Interviewer: The target is phosphoribosylglycinamide formyltransferase from a Planctomycetota bacterium: MSARLGILLSGSGSTYANLVDAIAAGRLPAQIAVVVASKADVGGVERARAYGHPLVVASDAAAVSTALLDHHCEVVAMCGWLKFYDPPAALRGRVVNIHPSLLPDFGGKGMYGIHVHRAVIAAGARESGCTAHLVTGDYDSGPHLGQQRVPVLPDDTPERLQARVQDAERALYPEVLGRLIASLS

The starting design is a 68-residue minibinder: SKEEALLFARGVALLNEVFGPRVPNDEASRRRAASLIRAAFPEISDKLIEYTINVWFDEDYEGDPFDQ

Co-folded model of the target and the binder:
Amino acid sequence: MSARLGILLSGSGSTYANLVDAIAAGRLPAQIAVVVASKADVGGVERARAYGHPLVVASDAAAVSTALLDHHCEVVAMCGWLKFYDPPAALRGRVVNIHPSLLPDFGGKGMYGIHVHRAVIAAGARESGCTAHLVTGDYDSGPHLGQQRVPVLPDDTPERLQARVQDAERALYPEVLGRLIASLS
Amino acid sequence: SKEEALLFARGVALLNEVFGPRVPNDEASRRRAASLIRAAFPEISDKLIEYTINVWFDEDYEGDPFDQ
């Protein structure tokens, strides 16, 4: 059984590519129904074209929702989506984000990409990770669907920590999305 | 530095508390945010304020004040 998955992205699309790999490996029972990019000139758009996935460029919530519903998305994965998004009733409980910290720590508007890992290291944290959660219209505040911890090492750079967190995200996100898909059937 | 990255994180937390996620990205809002950060953290540099504002208001800001 394969669910129709919508992708929301604003950047390079590395998380999007991970989900494509998980689908190809049989780890995620989904098919990419549409990719919505907030800007036309980002790496995720190039990936969508190379994969041959339907692509829409849209940044306001109504246009994003229209694209997702027109392509019959059953589950939606934010893959570096940086714009505010409050899902409509039809997508309630179906939109997931993954954040590169142990939420609620280091979350909220402004905490994205390398900036998260800089903040974690600066705070002297001994542990970091990633959190998958439902999207409810506020940044990083929906119910948690899963969390994966990683160590912060004494000699970490933000880039080394980011890579370690991204490895954890690569395992966590397909598992969480797969569980959500199973729960909807 | 460690101190600067911590001030950045605290500045972001302050803006999230005061403005929330839906404030417009305009000059007035940016000036107000900068004033709040300066008032809360008087030791913060102008460069770090600007970095914090840019990261908070712009969705894909890539500047890095810690590599300089």

Where does it sit?

Designer: Against the target's loop from Gly107 to Tyr112 and the helix carrying His115, Arg118 and Ala122. Target loop residues Leu82, Lys83, Phe84 and Tyr139 extend the site. All structures and binding effects here are predicted, not measured.

Interviewer: Each mutant is compared with the parent sequence, the best design up to that point. Is the binder's Val12→Ile mutant stronger?

Designer: No, it is predicted to be equivalent. Either side chain rests against target Met111 from helix 1, so there seems to be room for the extra carbon but no reward for it. Valine stays.

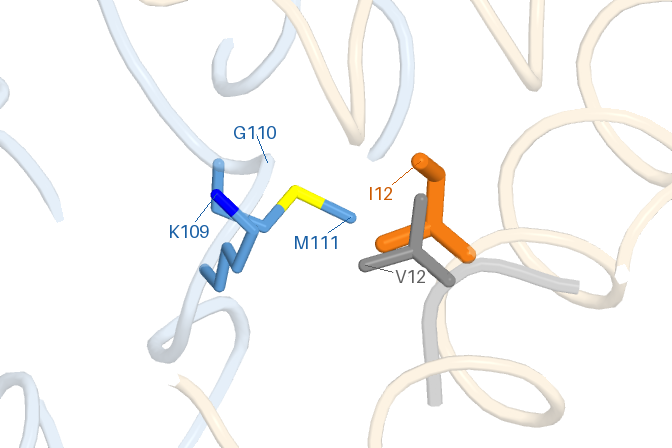
Val12→Ile, with the old side chain gray, the new one orange, and target Lys109, Gly110 and Met111 blue. Only one of the repeated predictions is pictured each time, with dashes for its possible hydrogen bonds; the text counts only contacts that most of the models share.

Interviewer: After Pro21→Phe/Glu59→Val, does it bind more or less avidly?

Designer: Apparently neither; modelled binding looks unchanged. Both are loop positions. Phe21 keeps proline's contacts with target Phe84 and Tyr139 and adds Asp138, while Val59 touches target Leu82 but gives up Lys83. Binder Val55, Trp56 and Tyr61 lose backbone hydrogen bonds. Gains and losses may cancel, and neither edit is kept.

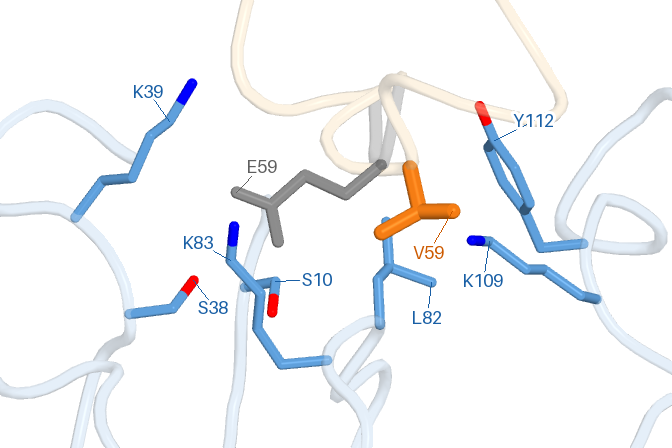
Glu59→Val near target Lys39, Leu82, Lys83, Lys109 and Tyr112.

Interviewer: With Val55→Asp/Trp56→Glu, does it attach better than before?

Designer: No, it is predicted to attach less well. In the parent sequence, these helix 3 residues cover target Lys109, Gly110, Tyr112 and His115. The mutant cannot be placed reliably, so its contacts are unknown. Burying carboxylates where hydrophobic groups sit is probably costly, though the blame can't be divided. Both edits are dropped.

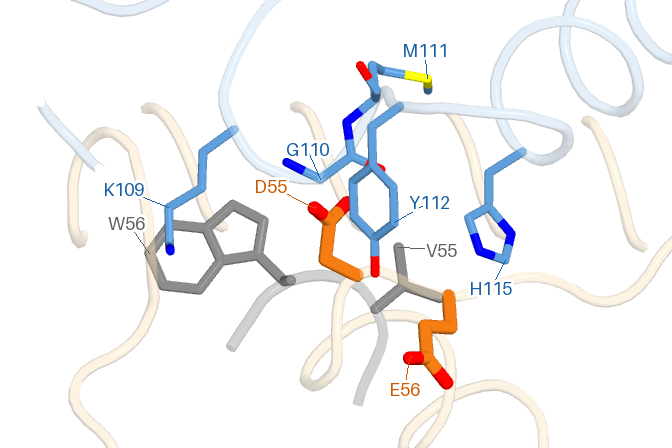
Val55→Asp/Trp56→Glu laid onto the parent sequence's pose, beside target Lys109, Gly110, Tyr112 and His115.

Interviewer: Suppose Glu59→Asp is present. Is the binder poorer?

Designer: No, its computed binding is about as good as before. The shorter acid still lies against target Leu82 and Lys83, and forms a salt bridge with the lysine. That pairing brings no evident advantage, so glutamate remains.

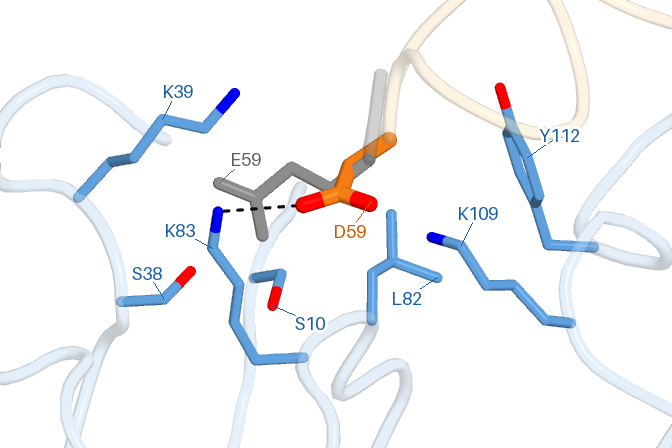
Glu59→Asp with target Lys39, Leu82, Lys83, Lys109 and Tyr112.

Interviewer: Is Ala5→Met/Tyr51→Phe a stronger binder than the parent sequence?

Designer: Yes, stronger in the prediction, and both edits carry forward. On helix 1, alanine touches target Ala122, whereas methionine lies against Arg118. On helix 3, removing the tyrosine hydroxyl ends hydrogen bonds to target His115 and Arg118, but the ring stays on His115. Those bonds appear dispensable here, although either edit could supply the gain.

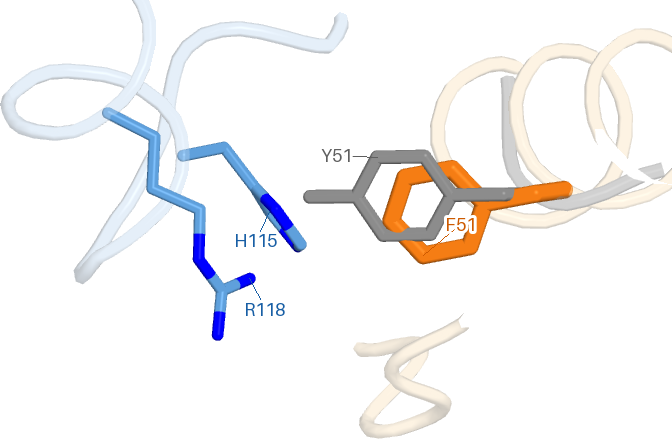
Tyr51→Phe beside target His115 and Arg118.

Interviewer: After Phe19→Leu, is binding more or less avid?

Designer: More avid, the prediction suggests, so leucine joins the parent sequence. Neither side chain at this helix 1 position makes lasting contact with the target, and binder Pro21 comes away from target Phe84. The contacts don't explain the improvement.

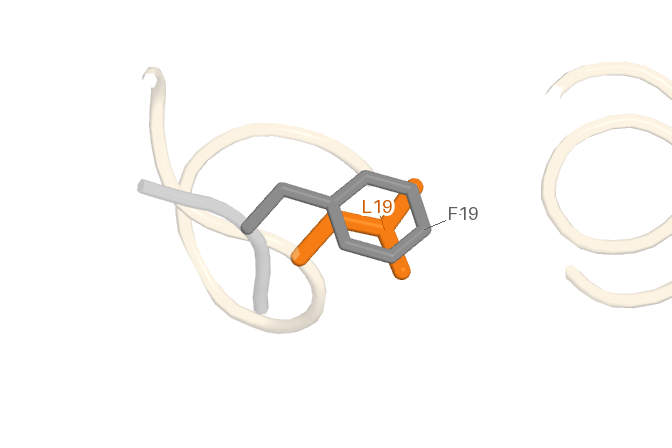
Phe19→Leu, with no target residue near enough to draw.

Interviewer: Does Glu59→Met make it attach better?

Designer: No, it is expected to attach less well. In the current parent sequence, Glu59 has a salt bridge to target Lys83. Methionine instead meets target Lys109, Tyr112 and Tyr139, while a backbone hydrogen bond to Lys109 passes from binder Trp56 to Pro21. A long, uncharged side chain may draw this loop into a less favorable arrangement. The edit is set aside.

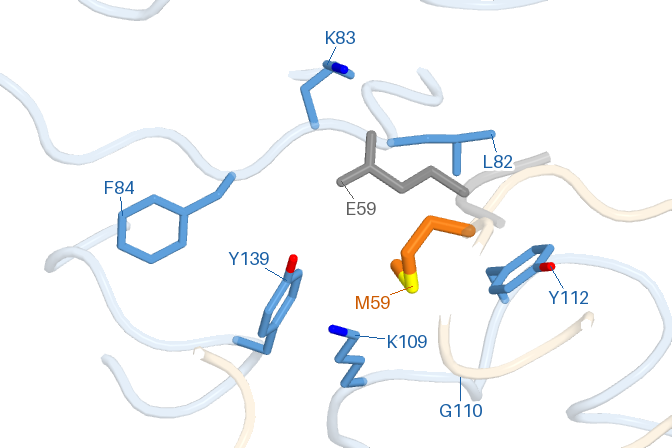
Glu59→Met among target Lys83, Lys109, Tyr112 and Tyr139.

Interviewer: Suppose it is Glu59→Trp. Does that make a poorer binder?

Designer: Yes, a poorer one by prediction. The indole leans on target Tyr139, and the Lys83 salt bridge disappears. As with methionine, hydrophobic contact toward that tyrosine seems a bad exchange for glutamate's placement. Glu59 stays.

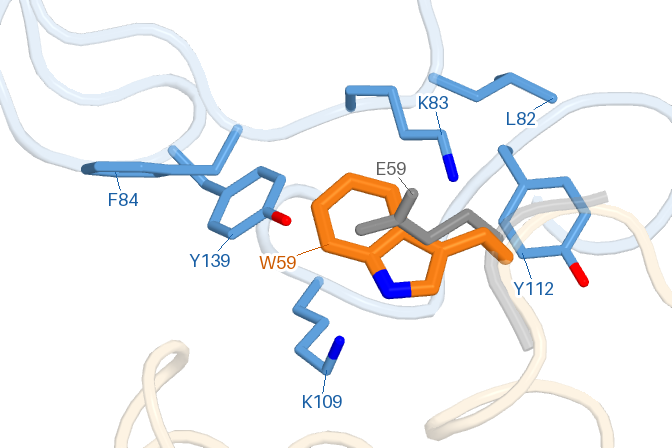
Glu59→Trp near target Leu82, Lys83, Phe84 and Tyr139.

Interviewer: Is the Val12→Tyr mutant stronger than the parent sequence?

Designer: No, it is predicted to be far weaker, and is discarded. Valine fits against target Gly110 and Met111, while the mutant has no dependable docked arrangement. Glycine lets a partner come very close to the backbone, so a plausible reading is that this spot accepts isoleucine but cannot house an aromatic ring.

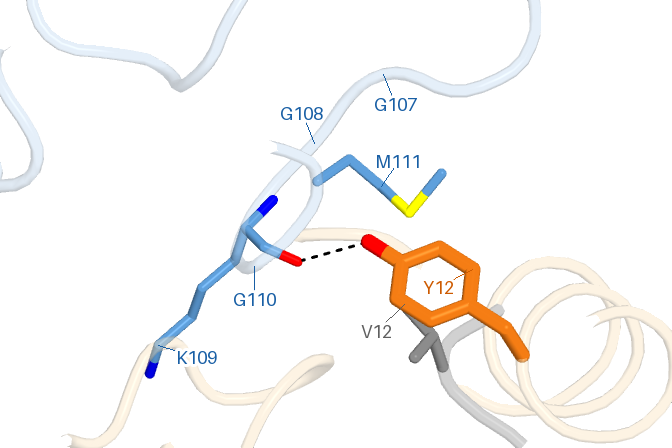
Val12→Tyr beside the target loop from Gly107 to Met111.

Interviewer: After Met5→Trp/Val12→Ile, does it bind more or less avidly?

Designer: More avidly, it seems from the model, and both edits are kept. Trp5 takes methionine's place on target Arg118, and Ile12 preserves the contacts with target Gly110 and Met111. Binder Gly63 gains a backbone hydrogen bond to that arginine. The larger side chains may fill the interface better, but isoleucine alone is neutral in the starting design, and this pair doesn't separate their contributions.

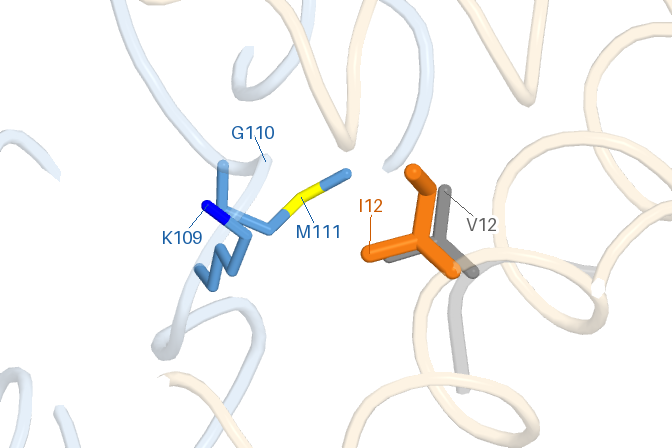
Val12→Ile against target Lys109, Gly110 and Met111.

Interviewer: With Ala9→Glu/Glu59→Arg, does it attach better than before?

Designer: No, far less well in the prediction, so neither is retained. On helix 1, Glu9 keeps alanine's contact with target Ala119 and reaches Phe106. Arg59 trades the salt bridge with target Lys83 for contact with Leu82 and Tyr139, hydrogen bonding to the latter. Binder Ile12 leaves target Gly110, and binder Trp56 loses its backbone bond to target Lys109. An acid in nonpolar surroundings, a long cation near a lysine, or both could be responsible.

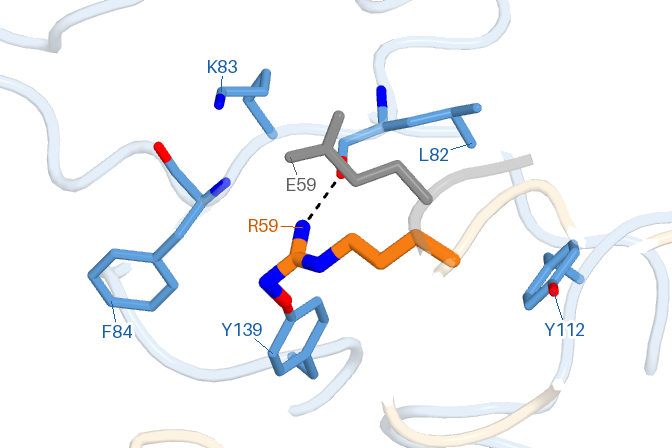
Glu59→Arg with target Leu82, Lys83 and Tyr139.

Interviewer: Suppose the binder carries Glu59→Asp/Gly63→Asp. Is it poorer?

Designer: No, predicted binding is about the same. Asp59 touches only target Leu82, without the Lys83 salt bridge, and loop residue 63 lets go of target Arg118. Binder Val55 and Tyr61 also lose backbone bonds. Perhaps helix 1 compensates, as its Lys2 shifts from target Ala122 to Ile121 and its Trp5 reaches target Pro158. The parent sequence stands.

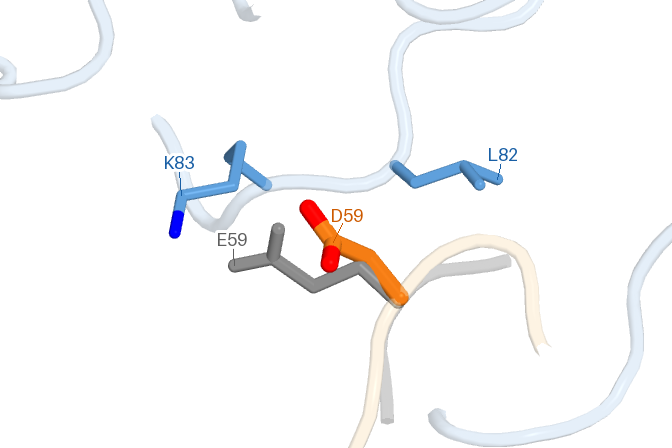
Glu59→Asp beside target Leu82 and Lys83.

Interviewer: Is Phe8→Thr a stronger binder?

Designer: Yes, computed to be stronger, and threonine carries forward. Phenylalanine on helix 1 contacts target Met111 and His115, whereas threonine has no consistent partner on the target. Elsewhere, binder Lys2 moves from target Ala122 to Ile121, and binder Trp5 and Phe66 pick up target Pro158 and Arg118 respectively, though binder Gly63 loses its hydrogen bond. Removing the ring may let its neighbors settle better.

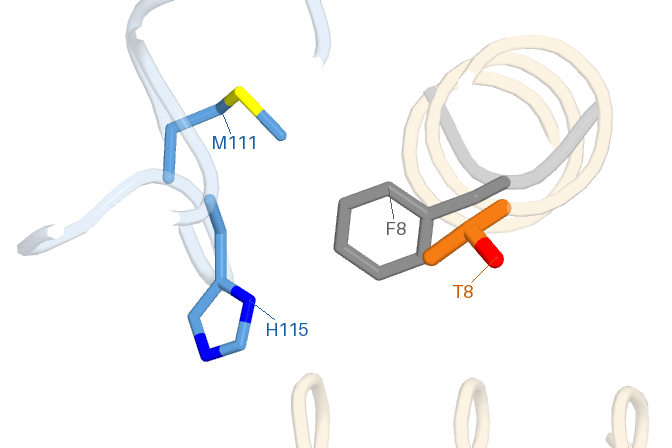
Phe8→Thr near target Met111 and His115.

Interviewer: After Trp5→Met, is binding more or less avid?

Designer: Apparently neither; the prediction looks unchanged. Tryptophan spans target Arg118, Ile121 and Pro158, while methionine holds only Arg118. The broader coverage seems to add little, which cautions against crediting tryptophan alone for the earlier paired gain. Trp5 remains.

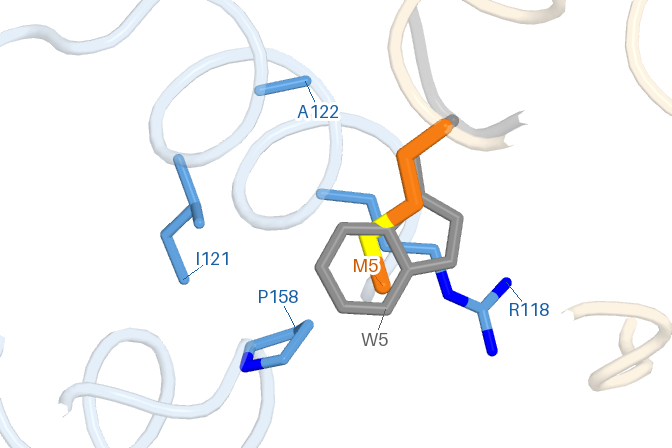
Trp5→Met with target Arg118, Ile121, Ala122 and Pro158.

Interviewer: Does it attach better with Val55→Leu?

Designer: No, it is modelled as attaching far less well. Valine on helix 3 nestles among target Gly110, Tyr112 and His115, with a backbone hydrogen bond to Tyr112. Leucine loses that bond and the glycine contact. Binder Phe51 and Phe66 come off target His115 and Arg118, although binder Asn16 gains target Gly108. The longer, differently branched side chain probably wedges the surfaces apart. Valine stays.

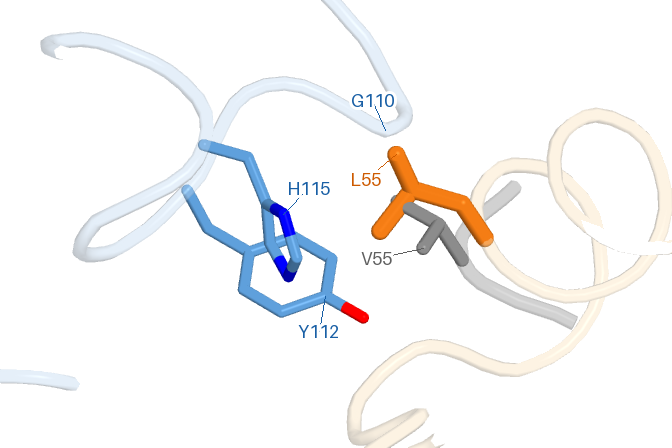
Val55→Leu among target Gly110, Tyr112 and His115.

Interviewer: Suppose Arg22→Phe is present. Does the binder become poorer?

Designer: No, better according to the prediction, and the edit is kept. Both side chains at this loop position lie on target Phe84, and binder Asp60 now touches target Leu82. An aromatic ring plausibly suits the target's phenylalanine better than a flexible, charged arginine does.

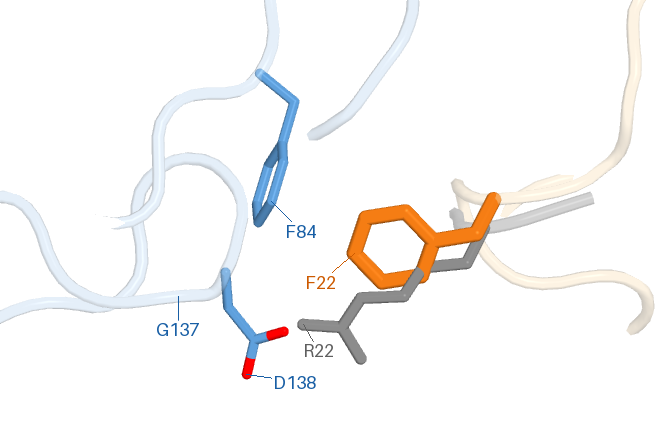
Arg22→Phe beside target Phe84, Gly137 and Asp138.

Interviewer: Which design ranks highest overall?

Designer: The one carrying Ala5→Trp/Phe8→Thr/Val12→Ile/Phe19→Leu/Arg22→Phe/Tyr51→Phe. It is predicted to bind far better than the start, with a confidently modelled interface. Its sequence is: SKEEWLLTARGIALLNEVLGPFVPNDEASRRRAASLIRAAFPEISDKLIEFTINVWFDEDYEGDPFDQ

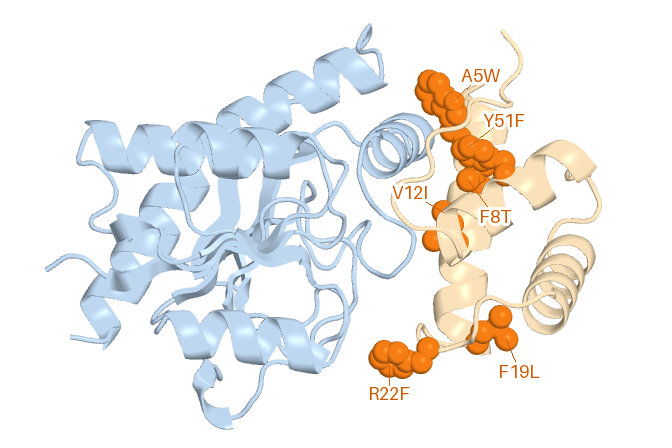
The whole final complex, with the target pale blue, the binder pale orange, and side chains that differ from the start as orange spheres.

Interviewer: What does this target want from a binder?

Designer: The predictions favor a close fit to the target loop from Lys109 to Tyr112. That means compact, beta-branched side chains on the binder: valine or isoleucine at 12, and valine at 55. Binder Asn16, Val55, Trp56, Asp58 and Tyr61 hold that loop through hydrogen bonds involving backbone atoms.

Around this center, they favor phenylalanine at 22 against target Phe84. The better designs also have phenylalanine at 51 on target His115 and methionine or tryptophan at 5 on target Arg118, though those gains come from paired edits. Binder Thr8 and Leu19 are preferred to phenylalanine even without steady target contact.

At binder position 59, glutamate or aspartate serves, and the salt bridge seems optional, since paired mutants with valine or an unbridged aspartate hold level. The predictions argue against methionine or tryptophan there, tyrosine at 12, leucine at 55, acids at 55 and 56 together, and the combination of Glu9 with Arg59.